Side-chain replacements in an antibody Fv directed at L-rhamnose mutarotase

The target is L-rhamnose mutarotase from Pseudomonadota, an enzyme that interconverts the α and β anomers of L-rhamnose. The site is a largely helical surface that mixes hydrophobic and charged side chains.

Target sequence: MQIRAFRMSLNPGQEVEYQRRHAEIWPDLAELLKASGIRWYRIFLDREHHALFALMFLEDEHQVDCLPEQAIMQKWWEYMADLMPANADKSPVSVDLEEMFSLYPQVMP

Starting Fv: VH: QVQLVQSGAEVKKPGASVKVSCKAFGYTFTSYDIHWVRQAPGQGLEWVGWIILKSGNTNYAQKFQGRVTMTRDTSISTAYMELSRLRSDDTAVYYCARDNTNTPEMDIWGQGTMVTVSS VL: DIQMTQSPSSVSASVGDRVTIACRASESIYKFLNWYQQRPGKAPQLLIYAADRLQSGVPSRFSGSGSGTDFTLTINSLQPEDFATYYCQQVVNVFWTFGGGTKLEIK

Modelled complex:
């Protein structure tokens, strides 16, 4: 299992809509994410700084780095781009985070 | 009624360009995306590329990269495909088809535009 | 590029027959596979999406199955209107590809 963490930004005032859209995530997108080797995925909001912190637990043979090349992923990013800062391809502007500590070197549930 | 209506047939010489239009009726144009597919006489379907109508971002099949440009004018609900440096093996019917945002499928197709390239 | 291989390239069958058409992807496409029917001189029509989901208005004699790399379209009890060319299509990545087609002819 591998862990990835990254930070994104949310436009102020879009917190409820961001949560609503993810609660209604497209079934075909959810299936693609699982099939790509994502075993556990959570996104947390720092409301004060409008920051979204994402944590993924990935299979060792995952295909997450192929997601930018997937049609439904590009459609999702286009759909979400009005709520958050986005790159030219509409993927969220993000910053990879470094792991600074692990009490259990194995992936936690 | 939901439909896509394409521009009329074109006859071109080798080396020219062609621009085919695809006008949408009966739905919110930018809630879907547009694909272009061609079919040479007696041959199978060949995907040319797609455009995300909201942003204008495109993806083209490798064989057309550098020769095809897909655009749209959201004010008139119209998508365009331009193919340059035409050659005789570009002779085909060119279809536009709309693509559902949350389920990748081409559910509505235009009637097709015949493009004939002859010397 | 993901190559899609259809077999057979053509098949002859009679009204009432059961026909099976195969489609193979060069790598896993999960369930991101569509089937289209094209009658002569007409635009293609969507039959099946997501490998096994029937498009609205498509008769229940059509069914799809498979996941990963191997997919099947089945037509039970062929009708005269089913004599057409059938295409599979992968829609997993941003470079969509069709299979070569299967022409279904009346025997």
């Amino acid at each position: 299992m591998q862990i990835r963490a990254f930070r994104m930004s949310l436009n102020p005032g879009q917190e409820v809509e961001y949560q609503r859209r993810h609660a209604e995530i497209w079934p075909d997108l959810a299936e693609l994410l699982k099939a790509s080797g994502i075993r556990w995925y959570r996104i947390f909001l720092d409301r004060e700084h409008h920051a979204l912190f994402a944590l993924m637990f990935l299979e060792d043979e995952h295909q997450v780095d192929c997601l930018p090349e997937q049609a439904i992923m590009q459609k999702w990013w286009e759909y979400m781009a009005d709520l958050m800062p986005a790159n030219a391809d509409k993927s969220p502007v993000s910053v990879d985070l470094e792991e600074m500590f692990s009490l259990y070197p194995q992936v936690m549930p | 009624q939901v439909q896509l209506v394409q521009s009329g047939a074109e006859v071109k010489k080798p080396g020219a360009s062609v621009k085919v239009s695809c006008k949408a009726f009966g739905y919110t144009f930018t809630s879907y995306d547009i694909h272009w597919v061609r079919q040479a006489p007696g041959q199978g379907l060949e995907w040319v590329g797609w455009i995300i109508l909201k942003s204008g971002n495109t993806n083209y099949a490798q064989k057309f990269q550098g020769r095809v440009t897909m655009t749209r004018d959201t004010s008139i609900s119209t998508a365009y495909m331009e193919l340059s440096r035409l050659r005789s093996d570009d002779t085909a019917v060119y279809y536009c088809a709309r693509d559902n945002t949350n389920t990748p499928e081409m559910d509505i197709w235009g009637q097709g535009t015949m493009v004939t390239v002859s010397s | 590029d993901i190559q899609m291989t259809q077999s057979p390239s053509s098949v002859s069958a009679s009204v009432g027959d059961r026909v099976t058409i195969a489609c193979r992807a060069s790598e896993s496409i999960y369930k991101f596979l569509n089937w289209y029917q094209q009658r002569p001189g007409k635009a293609p029509q969507l039959l099946i999406y997501a490998a096994d989901r029937l498009q609205s208005g498509v008769p229940s004699r059509f069914s799809g199955s498979g996941s990963g790399t191997d997919f099947t379209l089945t037509i039970n009890s062929l009708q005269p209107e089913d004599f057409a060319t059938y295409y599979c299509q992968q829609v997993v990545n941003v470079f969509w590809t069709f299979g070569g087609g299967t022409k279904l002819e009346i025997k």

Binder residues carry the prefix H: or L: for the heavy or light chain, and target residues carry none. Numbering is sequential along each chain and follows no antibody scheme. All structures are computed, and every statement about binding is a prediction drawn from a modelled interface rather than a measurement.

In the starting complex, H:Asp33 and H:Asp99 form salt bridges with Lys75, while H:Trp50 and L:Trp96 rest against Ala71. CDR-H2 reaches Glu78, CDR-H3 lies against Trp26, and CDR-L1 covers Leu32 and Ala35. Each design is built from and compared with the reference, meaning the best design up to that point, which is initially the starting Fv.

(1) In terms of predicted binding, H:P104L is a large improvement over the reference. Proline at this CDR-H3 position only grazes Asp28 and Ile72, whereas leucine packs against Ala71, Ile72 and Lys75. The longer aliphatic side chain probably fills a hydrophobic space along this helix, outweighing the loss of the L:Arg53 salt bridge with Asp28 and the H:Asn57 hydrogen bond to the Ala88 backbone. The replacement is carried forward.

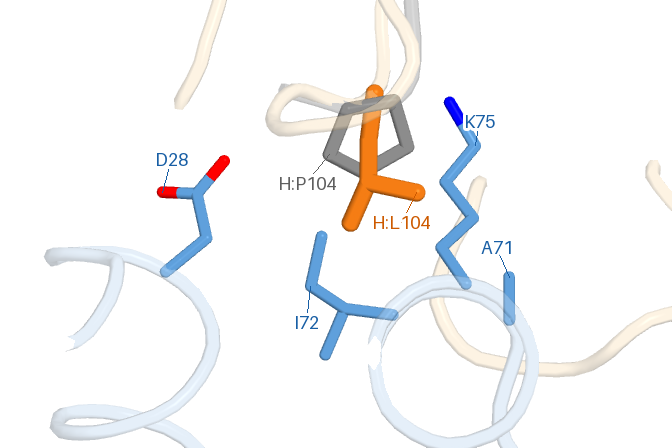
H:P104L near Asp28, Ala71, Ile72 and Lys75, with the old side chain gray, the new one orange and target residues blue. Only one of the repeated predictions is pictured each time, with dashes for its possible hydrogen bonds; the description keeps to bonds found in a majority of the models.

(2) With H:L104D + L:F32W, the binder is predicted to underperform the reference by a wide margin. In the reference, H:Leu104 lies against Ala71, Ile72 and Lys75, and L:Phe32 against Asp28 and Leu32. The variant cannot be placed reliably, so its contacts are unknown. Burying a carboxylate is plausibly costly, although the larger indole could also crowd the interface.

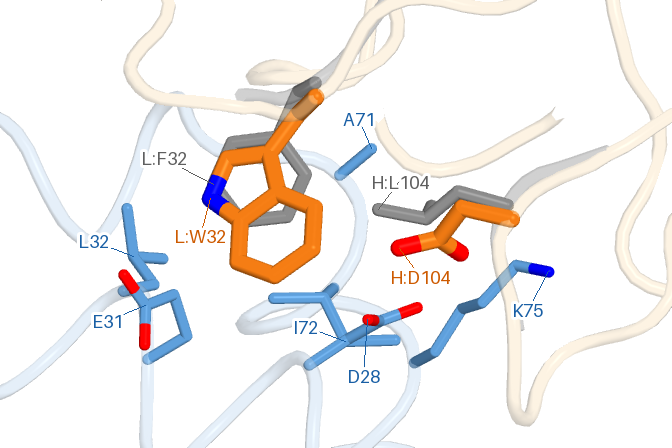
H:L104D + L:F32W superimposed on the reference pose, near Asp28, Leu32, Ala71, Ile72 and Lys75.

(3) The H:N102F + L:V94Y variant looks, as modelled, like a far worse binder than the reference. Beforehand, H:Asn102 touches Trp26, and L:Val94 in CDR-L3 rests on Glu69 and Gln74 with a main-chain hydrogen bond to Glu69. No dependable binding geometry emerges afterwards. An aromatic ring may be too bulky where the backbones approach so closely, but either replacement could be responsible.

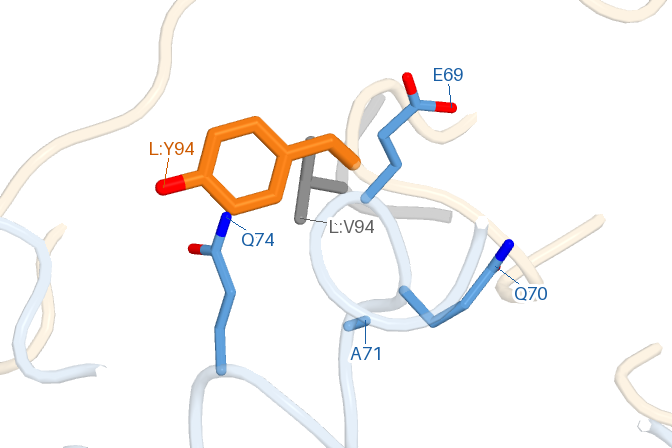
L:V94Y superimposed on the reference pose, near Glu69, Gln70, Ala71 and Gln74.

(4) In terms of computed binding, H:T101D is neither a gain nor a loss. Threonine in CDR-H3 only brushes Trp26 and Lys75, while aspartate packs against both and forms a salt bridge with Lys75. The pairing of L:Arg53 with Asp28 also returns. Since Lys75 already has acidic partners, another may barely repay the cost of desolvation. The reference is unchanged.

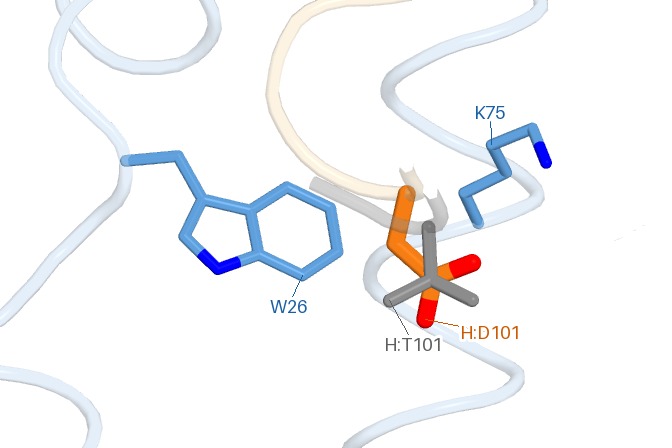
H:T101D beside Trp26 and Lys75.

(5) With H:N102E + L:Y30L, the binder is expected to outperform the reference. Glutamate keeps the asparagine's contact with Trp26, and leucine in CDR-L1 covers Leu32 and Ala35 as tyrosine does. Elsewhere, H:Ile52 gains contact with Lys75, and L:Arg53 forms its salt bridge with Asp28. A compact aliphatic group may suit the nonpolar Leu32 and Ala35, but the contributions cannot be separated. Both replacements are carried forward.

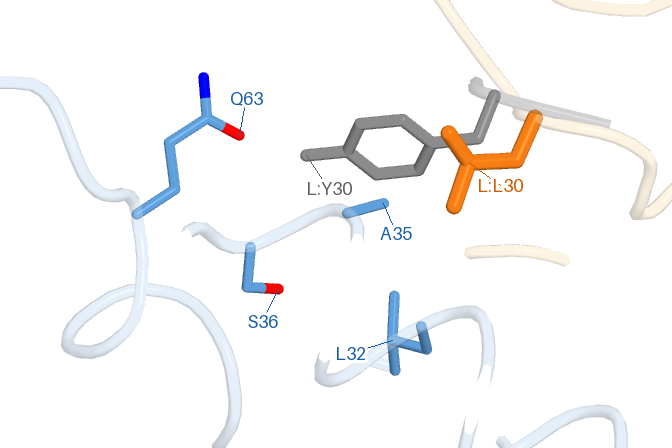
L:Y30L beside Leu32, Ala35, Ser36 and Gln63.

(6) The H:W50D + H:S55R variant looks like a much worse binder than the reference in prediction. In CDR-H2, the tryptophan lying across Ala71 and Lys75 gives way to an aspartate that scarcely reaches Lys75. Arginine turns the serine's hydrogen bond with Glu78 into a salt bridge, but brings its positive charge close to Lys90. H:Ile52 also leaves Lys75, and H:Asn57 loses its hydrogen bond to Glu78. Lost aromatic packing and charge repulsion may both contribute.

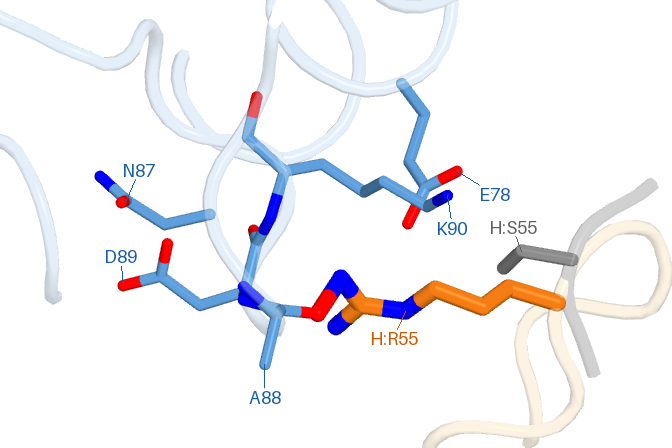
H:S55R beside Glu78 and the target segment from Asn87 to Lys90.

(7) For predicted binding, H:T101P + L:V92L is an improvement over the reference. Proline retains the threonine's contact with Lys75 and may stiffen CDR-H3. Leucine in CDR-L3 preserves the main-chain hydrogen bond with Ala71 and adds packing against Gln70, presumably through its longer reach. Although H:Asn59 loses its hydrogen bond to Gln74, the pair enters the reference.

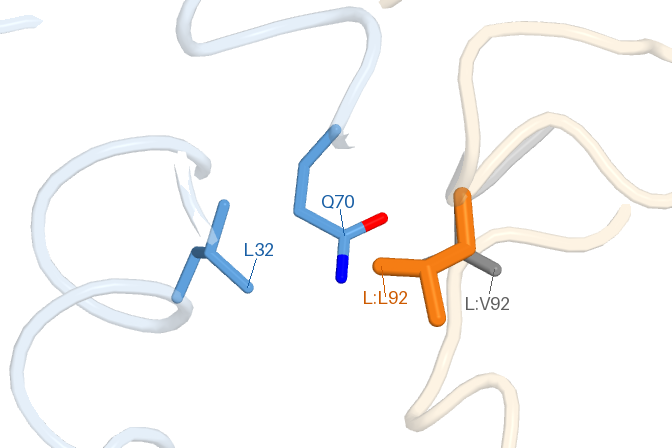
L:V92L beside Leu32 and Gln70.

(8) Carrying H:T103N + L:L92Q, the binder is computed to underperform the reference. Asparagine, like threonine, has only marginal contact with Asp28, and glutamine keeps the leucine's interactions with Gln70 and the Ala71 backbone. The contacts do not explain the decline, though partly burying a polar amide in place of leucine is one possible cost.

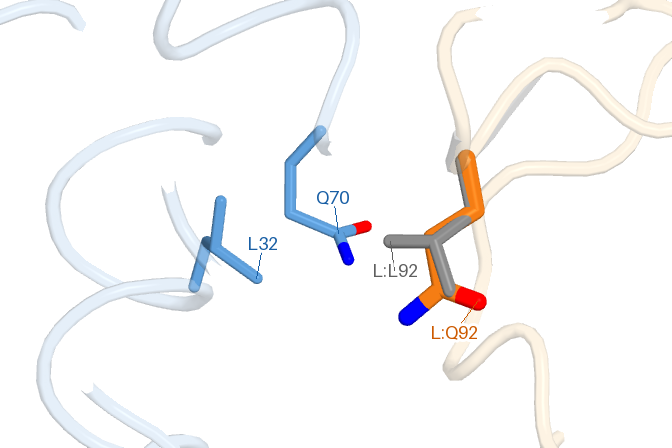
L:L92Q beside Leu32 and Gln70.

(9) The modelled H:N57R + H:E102D variant looks like neither a better nor a worse binder than the reference. Arginine exchanges the asparagine's hydrogen bond with Glu78 for a salt bridge, bonds to the Ala88 backbone and lies along Asp89 and Lys90. Aspartate stays against Trp26, as glutamate does. The new polar contacts may only offset the cost of ordering a flexible side chain, and neither replacement is kept.

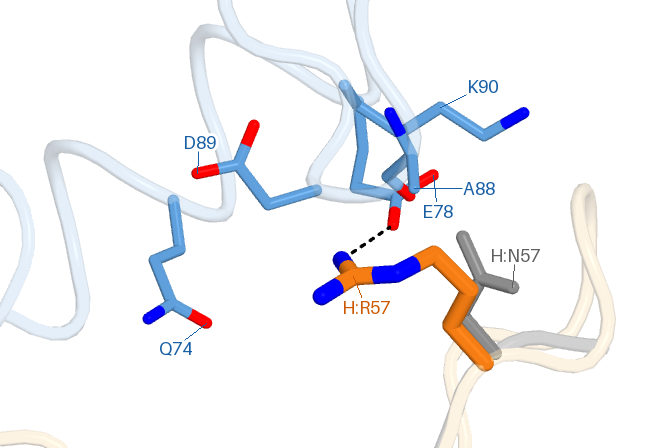
H:N57R beside Gln74, Glu78, Ala88, Asp89 and Lys90.

(10) In terms of expected binding, H:I52L + H:N57R is level with the reference. Leucine touches Lys75 and Glu78 just as isoleucine does, and arginine again pairs with Glu78 and reaches Asp89 and Lys90, while H:Leu104 loses contact with Ala71. This edge of CDR-H2 appears tolerant, with no evident reward for extending toward Lys90. The reference stands.

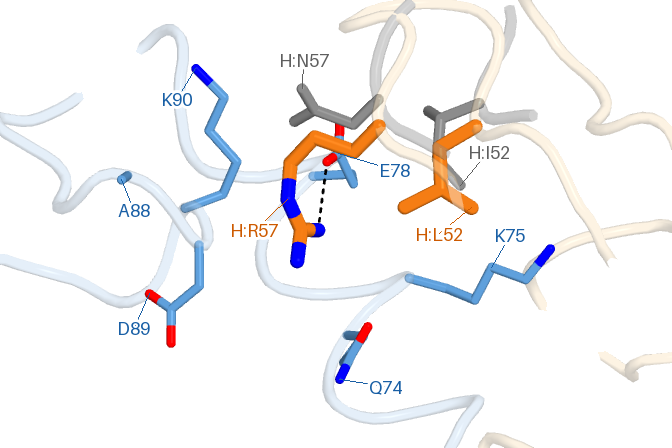
H:I52L + H:N57R near Lys75, Glu78, Asp89 and Lys90.

(11) With H:P101Y + L:L92P, the binder is predicted to fall far below the reference. The original residues contact Lys75 and Gln70 respectively, and the variant has no trustworthy modelled orientation. Proline lacks an amide hydrogen and restricts the backbone, so it could disrupt the main-chain bond that L:Leu92 makes with Ala71. The bulk of tyrosine near Lys75 may also matter.

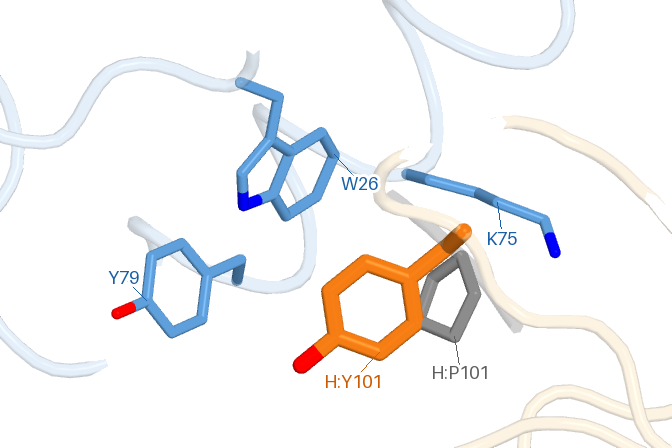
H:P101Y beside Trp26, Lys75 and Tyr79.

(12) The H:E102A variant looks, by computation, about as good a binder as the reference. Alanine still touches Trp26, and a salt bridge appears between H:Lys54 and Asp82. This isolated replacement suggests that the glutamate's charge and length are dispensable, unless the new bridge masks their loss. Glutamate remains in the reference.

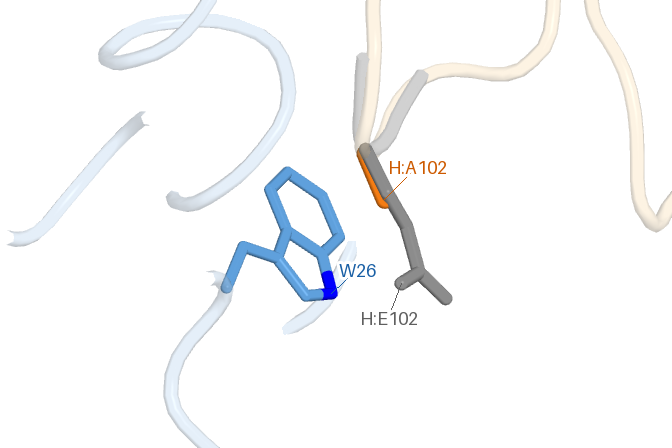
H:E102A beside Trp26.

(13) In terms of modelled binding, L:V91L + L:L92F is a step backward from the reference. L:Leu91 only skims Ala71, as valine does. L:Phe92 keeps the leucine's interactions with Gln70 and Ala71 and also reaches Leu32, but H:Leu104 loses its packing against Ala71, and L:Val94 against Gln74. The added bulk in CDR-L3 may displace neighbouring parts of the interface.

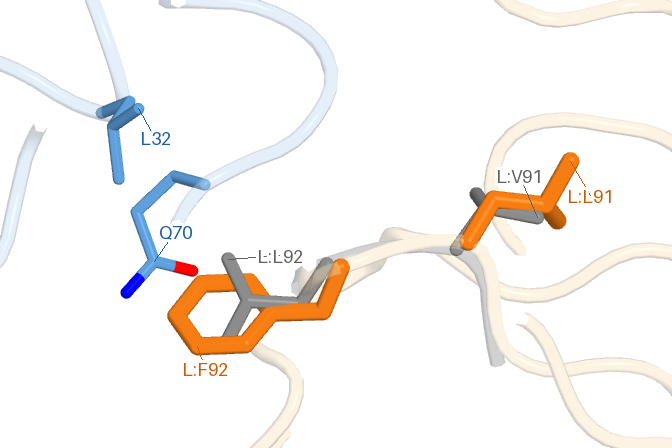
L:V91L + L:L92F near Leu32 and Gln70.

(14) With H:D33N + L:L30K, the binder is expected to underperform the reference severely. Asparagine in CDR-H1 forfeits the aspartate's salt bridge with Lys75, whereas lysine keeps the leucine's contacts with Leu32 and Ala35 and adds a hydrogen bond to Gln63. Lys75 gains hydrogen bonds to the backbones of H:Asn100 and H:Thr103 but loses its packing with H:Ile52 and H:Pro101, and L:Phe32 leaves Asp28. The missing charge pair is the likelier cause, although it is not tested alone.

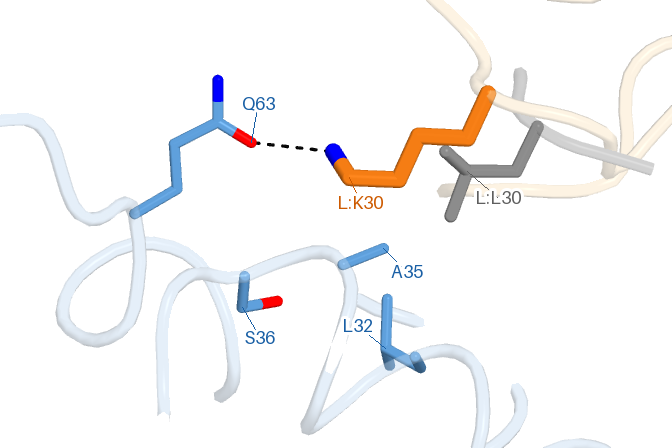
L:L30K beside Leu32, Ala35, Ser36 and Gln63.

(15) The H:W50K + H:T103K variant looks like a worse binder than the reference when modelled. H:Lys50 hydrogen-bonds to Gln74 but does not reproduce the indole's packing against Ala71 and Lys75. H:Lys103 merely trades a glancing contact with Asp28 for one with Lys75. H:Ile52 and H:Asn59 now engage Gln74, H:Asn57 switches its hydrogen bond from Glu78 to the Ala88 backbone, and both H:Ile52 and H:Pro101 leave Lys75. These contacts seem a poor substitute for a broad nonpolar surface.

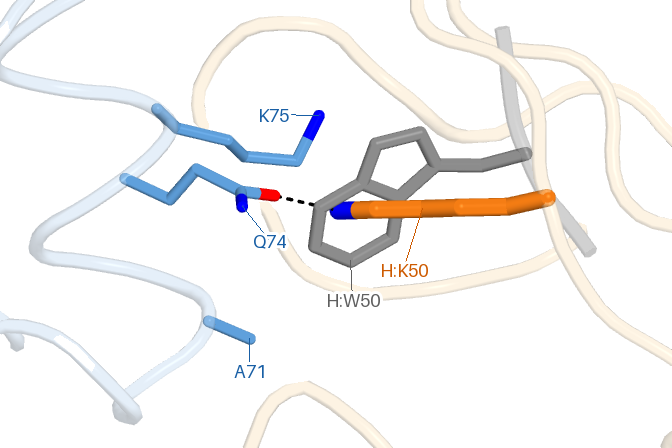
H:W50K beside Ala71, Gln74 and Lys75.

(16) For predicted binding, H:E102W + L:R53L is a step backward from the reference. Tryptophan touches Trp26, as the smaller residues at this position do. Leucine in CDR-L2 gives up the arginine's salt bridge with Asp28 and makes no persistent contact, while H:Lys54 gains a bridge with Asp82. Either the lost charge or the added bulk could be responsible, and design 1 shows that losing the Asp28 bridge can be outweighed.

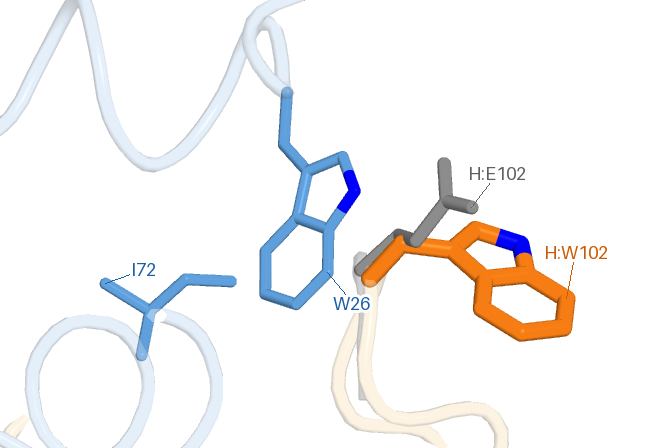
H:E102W beside Trp26 and Ile72.

The best design overall is design 7, which differs from the start by H:T101P + H:N102E + H:P104L + L:Y30L + L:V92L. It is predicted to bind far better than the starting Fv, and its interface is modelled with confidence.

Final Fv: VH: QVQLVQSGAEVKKPGASVKVSCKAFGYTFTSYDIHWVRQAPGQGLEWVGWIILKSGNTNYAQKFQGRVTMTRDTSISTAYMELSRLRSDDTAVYYCARDNPETLEMDIWGQGTMVTVSS VL: DIQMTQSPSSVSASVGDRVTIACRASESILKFLNWYQQRPGKAPQLLIYAADRLQSGVPSRFSGSGSGTDFTLTINSLQPEDFATYYCQQVLNVFWTFGGGTKLEIK

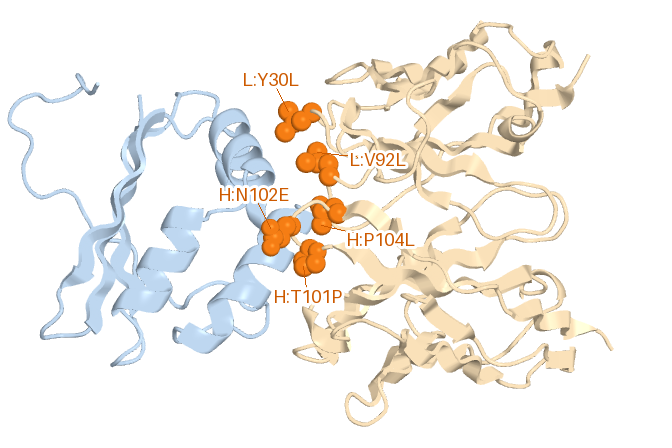
The whole final complex, with the target pale blue, the binder pale orange and side chains that differ from the start as orange spheres.

The predictions favor a binder that surrounds Ala71, Ile72 and Lys75 with nonpolar side chains while pairing the charge of Lys75. The clearest evidence is for H:Leu104, the only replacement that improves predicted binding when made alone. Paired replacements support keeping the aromatic H:Trp50 and the acidic H:Asp33, which shares Lys75 with the untested H:Asp99. On the light chain, the favored arrangement uses medium-sized aliphatic residues, with L:Leu30 against Leu32 and Ala35, and L:Leu92 and L:Val94 holding main-chain bonds to Ala71 and Glu69. It also retains L:Phe32 against Leu32 and L:Arg53 opposite Asp28.

The position facing Trp26 accepts H:Glu102, H:Asp102 or H:Ala102, and extra salt bridges from H:Arg57 or H:Asp101 bring no evident predicted gain. The changes to avoid, each inferred from paired replacements, are charged residues in place of H:Trp50 or H:Leu104, neutralization of H:Asp33, aromatic residues in place of H:Glu102 or L:Val94, and glutamine, proline or phenylalanine in place of L:Leu92.